# Substitutions in a minibinder against a Massilia LytTR domain

The binder covered a largely polar surface of strands and loops on a LytTR family DNA-binding domain-containing protein from Massilia. The starting design, 64 residues long, met it mainly through helices 1 and 4.

Target sequence: RQLGAAQGATAAAPAPAPAPLQWIRAAQGQDTRLIAIDEVIYFQSNDKYTSIFLPDGESLIRTPLSKLKEQLDPQQFWQIHRGVIVAARHVAGTRTDFRGRLHVRLKGREEQLVVSRNYVDLFRQM

Starting binder sequence: QYSSFRDLALVFAEIYGGLSPEDIEILAKAKDFEEFKRRLKKAGISSPAILRQAKFYMEDDDEQ

Backbone model:
């Protein structure tokens, strides 16, 4: 009666990897750029690609936004639109337009990012 | 609810400024986002970063 003695109940499958992505490799012409995740201001979806916006430029990667979201720290990156994830540290504030839609203002940038209705409550749950 | 280029033009005027009532009417008649963006450029909003935002208003079709 005792079997299982050889299995100290330890070899459990590895836990899901909880560590957030720390860097991204992006093609830049014939070169590769390594992007530290804390340089990213926001991601925007584009057909089959995701654009990465940085203080000094922009890059393109093939990873879908849905996969990126799984790899990002949700306290540091907020999804505000089906096609947009913004870095919280780069948010300067928000404003509401005449239709009641929320816009995220960004530190050091001229564009503002619209927050879709389905995402406004989710990003404020933090 | 957000279903016309007129509404989009009014939002851009509110957020970014620099659009006259005539600009709004011209923008309202655009047939697609590429034409809307061209007309925004002619009206003085030429930043590529700003222009890219236009389609995300209309892609938020689950509003309401």
């Amino acid at each position: 009666r005792q079997l299982g003695a050889a299995q100290g109940a330890t070899a459990a499958a590895p836990a899901p990897a909880p560590a957030p992505l720390q860097w991204i490799r992006a093609a830049q012409g014939q070169d590769t750029r390594l992007i530290a995740i804390d340089e990213v201001i926001y991601f925007q979806s584009n057909d089959k690609y995701t654009s990465i916006f940085l203080p000094d430029g922009e890059s393109l990667i093939r990873t879908p936004l849905s996969k990126l979201k799984e790899q990002l720290d949700p306290q540091q990156f907020w999804q505000i639109h089906r096609g947009v994830i913004v870095a919280a540290r780069h948010v300067a504030g928000t404003r509401t337009d005449f239709r009641g839609r929320l816009h995220v203002r960004l530190k050091g940038r001229e564009e503002q990012l619209v927050v879709s209705r389905n995402y406004v409550d989710l990003f404020r749950q933090m | 609810q957000y279903s016309s280029f007129r509404d989009l033009a009014l939002v851009f005027a509110e957020i970014y400024g620099g659009l006259s009532p005539e600009d709004i009417e011209i923008l309202a008649k655009a047939k697609d986002f590429e034409e809307f963006k061209r007309r925004l450029k002619k009206a003085g909003i030429s930043s590529p970063a700003i222009l890219r935002q236009a389609k995300f208003y209309m892609e938020d079709d689950d509003e309401q």

All structures and effects on binding were computational predictions, and none was measured. Each round began from the running best, and every substitution was in the binder.

## Round 1: V11→W

V11, in helix 1, rested against target D97 and F98. The change seemed to hurt predicted binding badly. Tryptophan reached target H103 instead and hydrogen-bonded to it, while binder Y57 lost its own bond to that histidine. The indole was probably too large for valine's place.

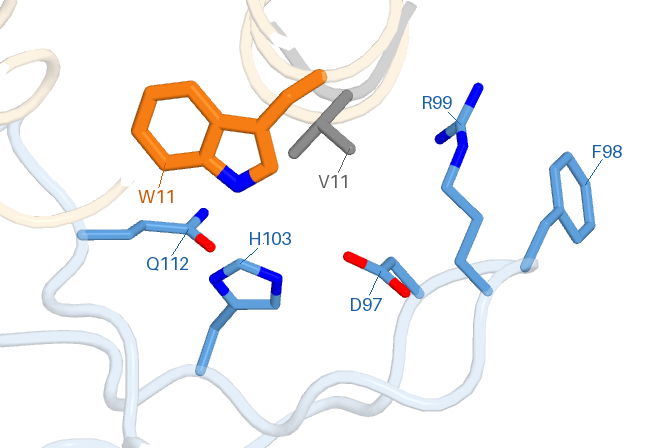
V11→W near target D97, F98 and H103, with the old side chain gray, the new one orange and target residues blue. Dashes in these pictures mark polar contacts in a single prediction; a bond that most other predictions lack is treated as absent in the text.

## Round 2: I15→K, F56→L, E59→A

I15, in helix 1, lay against target R95, H103 and Q112. In helix 4, F56 covered target Q44, H81, G83 and V84, and E59 grazed H81 and R82. The substitutions left the modelled hold far looser. Leucine kept most of phenylalanine's contacts, but lysine brought positive charge near target R95. Repulsion was a plausible, though not isolated, cause.

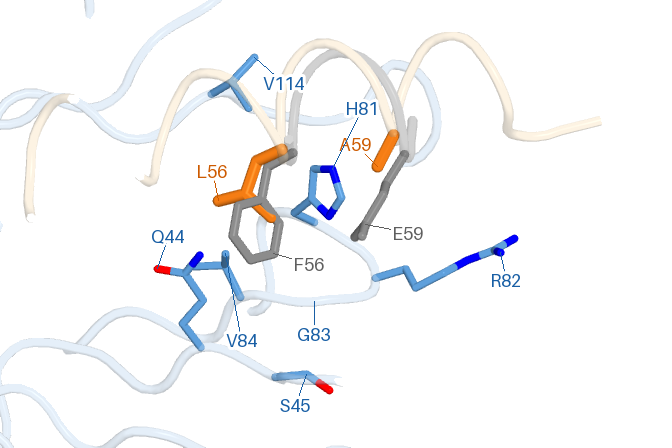
F56→L and E59→A near target Q44, H81, R82 and V84.

## Round 3: V11→H, Q53→H, E59→W

V11 touched target D97 and F98, Q53 in helix 4 bonded to target Q44 and touched E111, and E59 was peripheral. Against the running best, predicted binding was far weaker. Both histidines formed hydrogen bonds and W59 bonded through its backbone to target H81, but binder residues 10 and 11 left target F98. The new bonds may not have repaid that lost nonpolar packing.

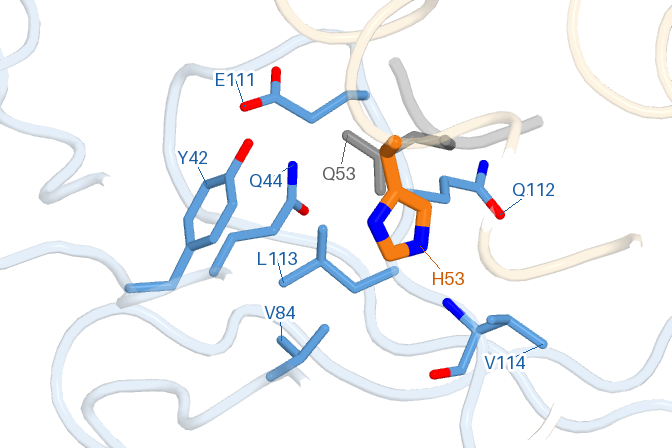
Q53→H near target Q44, L113 and V114.

## Round 4: I50→Q

I50, in helix 4, leaned on target E110 and E111. This substitution was predicted to hurt binding. Glutamine kept both neighbors and bonded to the E110 backbone, while binder Y57 lost its bond to target H103. A branched nonpolar side chain perhaps fitted the glutamates' aliphatic stems better.

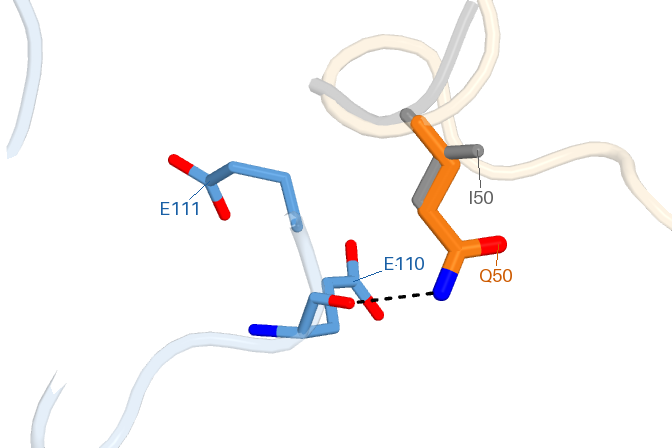
I50→Q beside target E110 and E111.

## Round 5: S3→I

S3, in the N-terminal loop, had no lasting contact with the target. With isoleucine swapped in, the design became a stronger predicted binder and the running best. I3 replaced binder Y2 against target R99, which V11 now also touched. Isoleucine probably offered a better surface for the arginine's hydrocarbon stem.

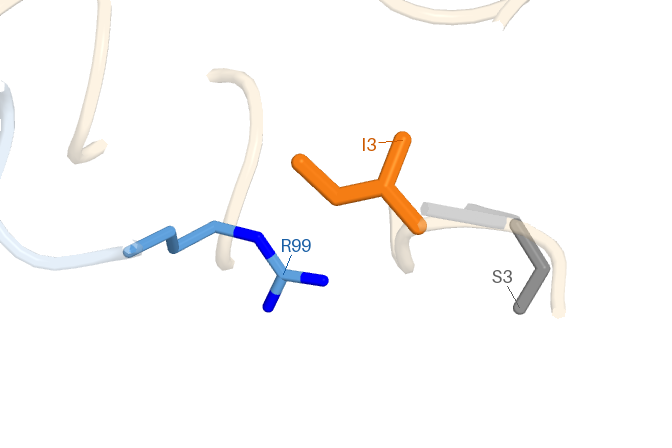
S3→I beside target R99.

## Round 6: E14→K, R52→M, E59→A

E14, in helix 1, touched target D97 and F98 and bonded to the F98 backbone. R52, in helix 4, now only brushed target Q44, F53 and E58, and E59 remained marginal. Carrying these changes, the binder was predicted to be about as strong as the running best, which was retained. Lysine gave up glutamate's contacts, methionine settled on target Q44, and alanine made no steady contact. Either these positions mattered little or their effects cancelled.

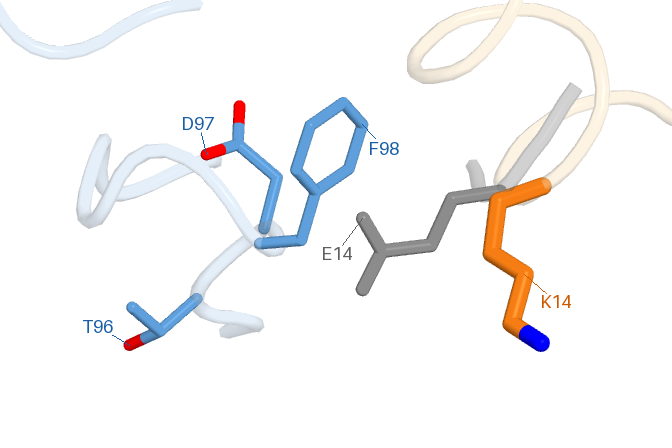
E14→K near target T96, D97 and F98.

## Round 7: F56→Q

F56 sat against target Q44, H81 and V84. The change seemed to help predicted binding and was carried forward. Glutamine concentrated on target H81, bonding through both side chain and backbone. An amide apparently suited this histidine better than a broad aromatic ring did.

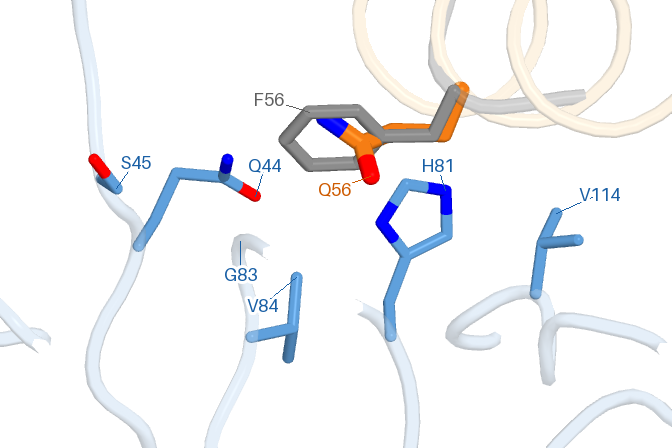
F56→Q near target Q44, H81 and V84.

## Round 8: V11→A, Y16→G, S47→A

V11 touched target D97, F98 and R99. Y16, in helix 1, lay on target E111 and Q112 and bonded to the Q112 backbone, while loop residue S47 bonded to target E110. The substitutions left the predicted hold far looser, and the binder could not be placed reliably. Trimming all three side chains presumably removed too much support.

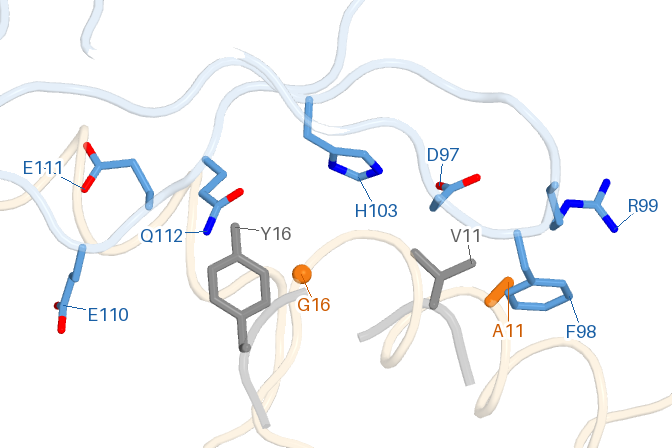
V11→A and Y16→G, laid onto the earlier design's pose, near target D97, F98, E111 and Q112.

## Round 9: D7→V, Q53→L, Q64→M

D7, in helix 1, touched target F98 and formed a salt bridge with R99. Q53 met target Q112 and L113 and bonded to the V114 backbone, and terminal Q64 touched target R117. Relative to the running best, computed binding was far weaker, with no dependable binding mode. Valine and leucine could not supply the original polar interactions, a possible explanation.

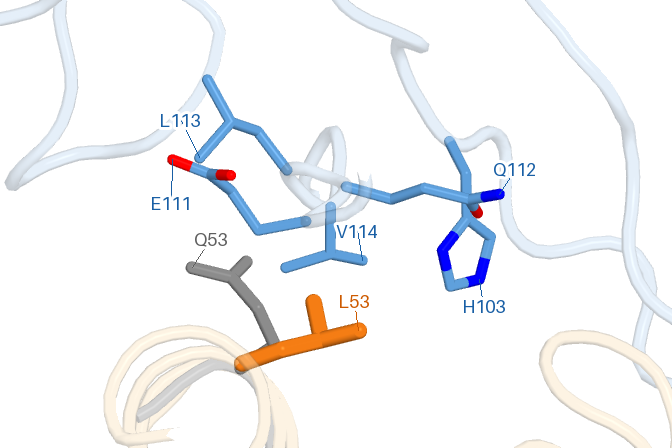
Q53→L near target Q112, L113 and V114.

## Round 10: E14→Y, I50→Y, D60→N

E14 bonded to target R95 and the F98 backbone, and I50 rested on target E110 and E111. D60, in helix 4, paired with target R101 and bonded to S116 and the R117 backbone. These substitutions were predicted to hurt binding severely, and the binder's position became uncertain. Aromatic bulk or the loss of charge at position 60 could have been responsible.

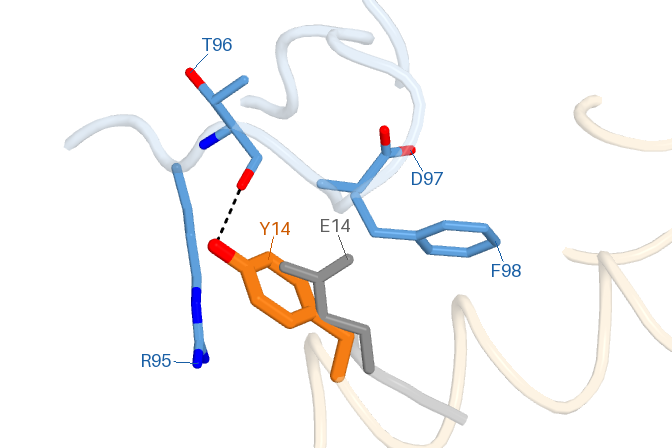
E14→Y near target R95, D97 and F98.

## Round 11: E14→Q

E14 ran alongside target R95, D97 and F98. With glutamine swapped in, predicted binding matched the running best, which stayed in place. The amide preserved those contacts and added a bond to the target T96 backbone, suggesting that the negative charge was dispensable.

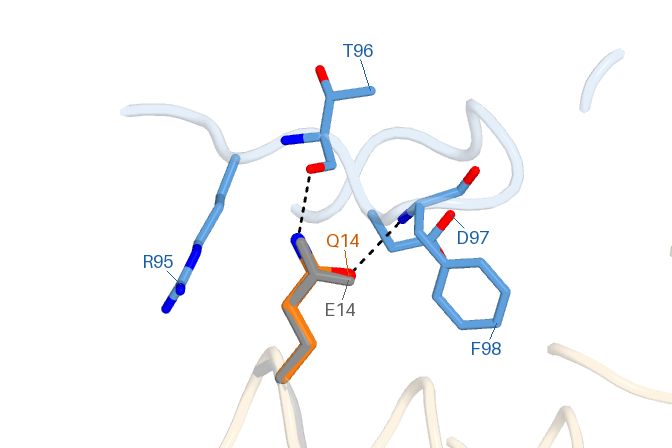
E14→Q beside target R95, T96, D97 and F98.

## Round 12: I15→L, I50→R, Q56→L

I15 touched target R95, H103 and Q112, I50 touched E110 and E111, and Q56 bonded to H81. Carrying these substitutions, the binder was expected to be weaker than the running best. L15 lost target R95, R50 formed a salt bridge with E110 but left E111, and L56 moved from H81 to V114. The changes at 50 and 56 agreed with rounds 4 and 7, although their shares could not be separated.

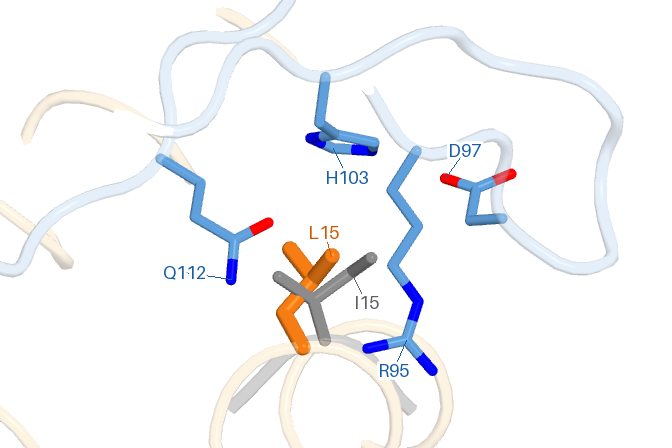
I15→L near target R95, H103 and Q112.

## Round 13: I3→Q, Y57→Q, D61→E

I3 lay on target R99. In helix 4, Y57 bonded to target D97 and touched R99, R101, H103 and V114, while D61 paired with R99 and R101. The changes seemed to hurt predicted binding greatly. Q3 disengaged, Q57 kept only target V114, and E61 kept only R101. Losing the tyrosine's broad packing was a likely contributor.

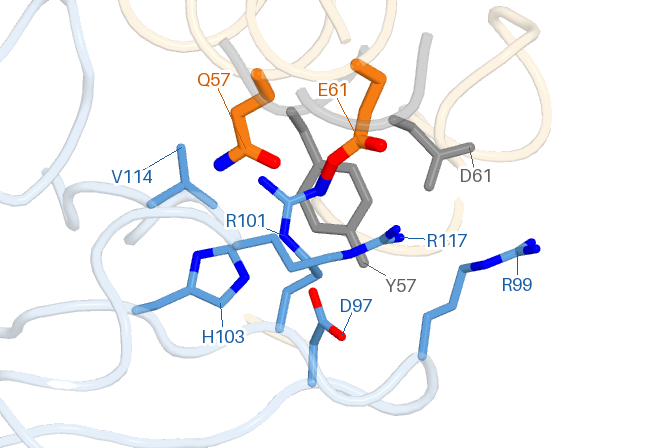
Y57→Q and D61→E near target D97, R99, R101, H103 and V114.

## Round 14: D7→M, R52→L, E63→W

D7 paired with target R99, R52 bonded to target Y42 and touched F53, and E63, in helix 4, paired with target R82. The substitutions left the modelled hold looser. M7 still touched target F98, L52 shifted to Q44, and W63 only skimmed R117. The lost salt bridges probably outweighed the nonpolar contacts.

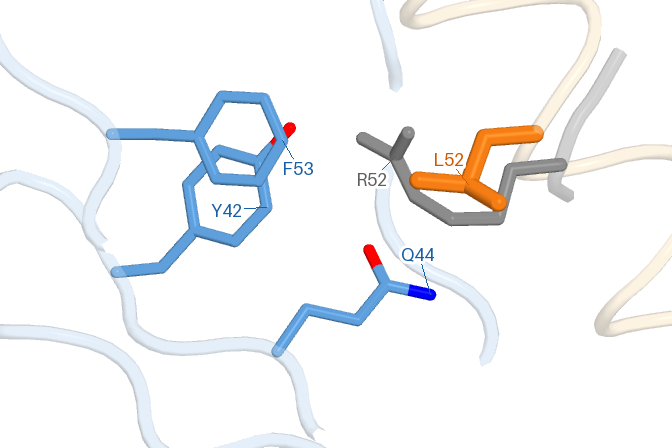
R52→L near target Y42, Q44 and F53.

## Round 15: Y16→Q

Y16 covered target E111 and Q112 and bonded to the Q112 backbone. Against the running best, predicted binding was weaker. Glutamine made only glancing contact with that loop, which apparently needed the ring's reach and flat surface.

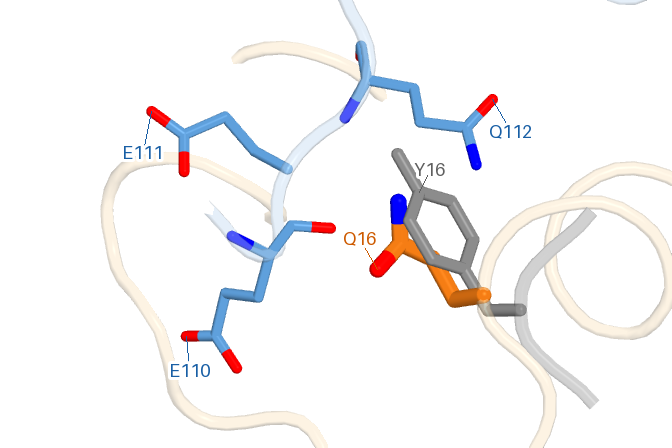
Y16→Q near target E110, E111 and Q112.

## Round 16: K37→E, S47→N, D61→E

K37, in helix 3, lay outside the interface, S47 bonded to target E110, and D61 bridged target R99 and R101. The combination was predicted to help binding and became the running best. N47 and E61 kept the same partners, E37 stayed out of contact, and binder D60 shifted from target S116 to H81. These contacts did not clearly explain the gain.

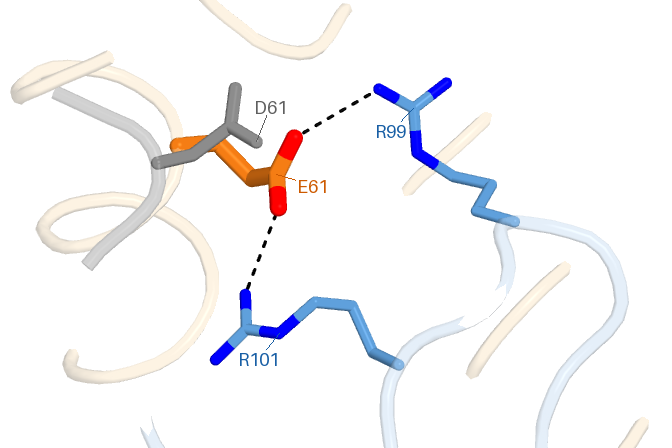
D61→E beside target R99 and R101.

## Round 17: I15→W

I15 nestled among target R95, D97, H103 and Q112. With tryptophan swapped in, the design became a far weaker predicted binder. The indole bonded to target H103 but left R95, and binder E14 lost its packing on target F98. Crowding was the likely cause.

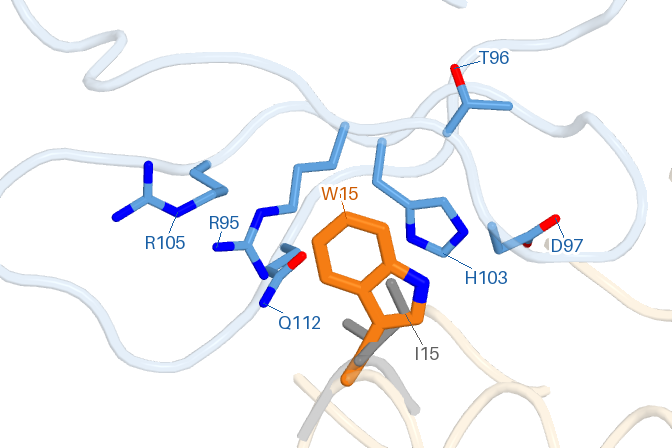
I15→W near target R95, D97, H103 and Q112.

## The final design and the target's preferences

The best design came from round 16 and carried S3→I, K37→E, S47→N, F56→Q and D61→E. It had a confidently modelled interface and was predicted to bind far better than the start.

Final binder sequence: QYISFRDLALVFAEIYGGLSPEDIEILAKAKDFEEFERRLKKAGISNPAILRQAKQYMEDEDEQ

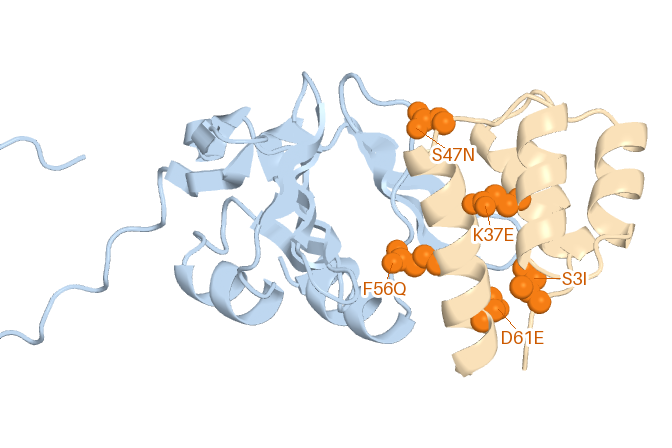
The final complex, with the target pale blue, the binder pale orange and side chains that differ from the start as orange spheres.

The predictions favored compact, branched nonpolar side chains at binder positions 3, 11, 15 and 50, against target R99, F98, H103 and E110–E111, respectively. They preferred tyrosine at 16, over target E111 and Q112, and glutamine at 56, facing target H81.

Evidence from combined substitutions was less direct, but supported keeping binder Y57 across target D97, H103 and V114, Q53 beside the target V114 backbone, and acids at 7, 60 and 61 near target R99 and R101. Position 14 tolerated losing its charge.

The predictions argued against tryptophan at 11 or 15 and, less certainly, positive charge near target R95. Trading well-fitted packing for a new hydrogen bond generally fared poorly, with position 56 the exception.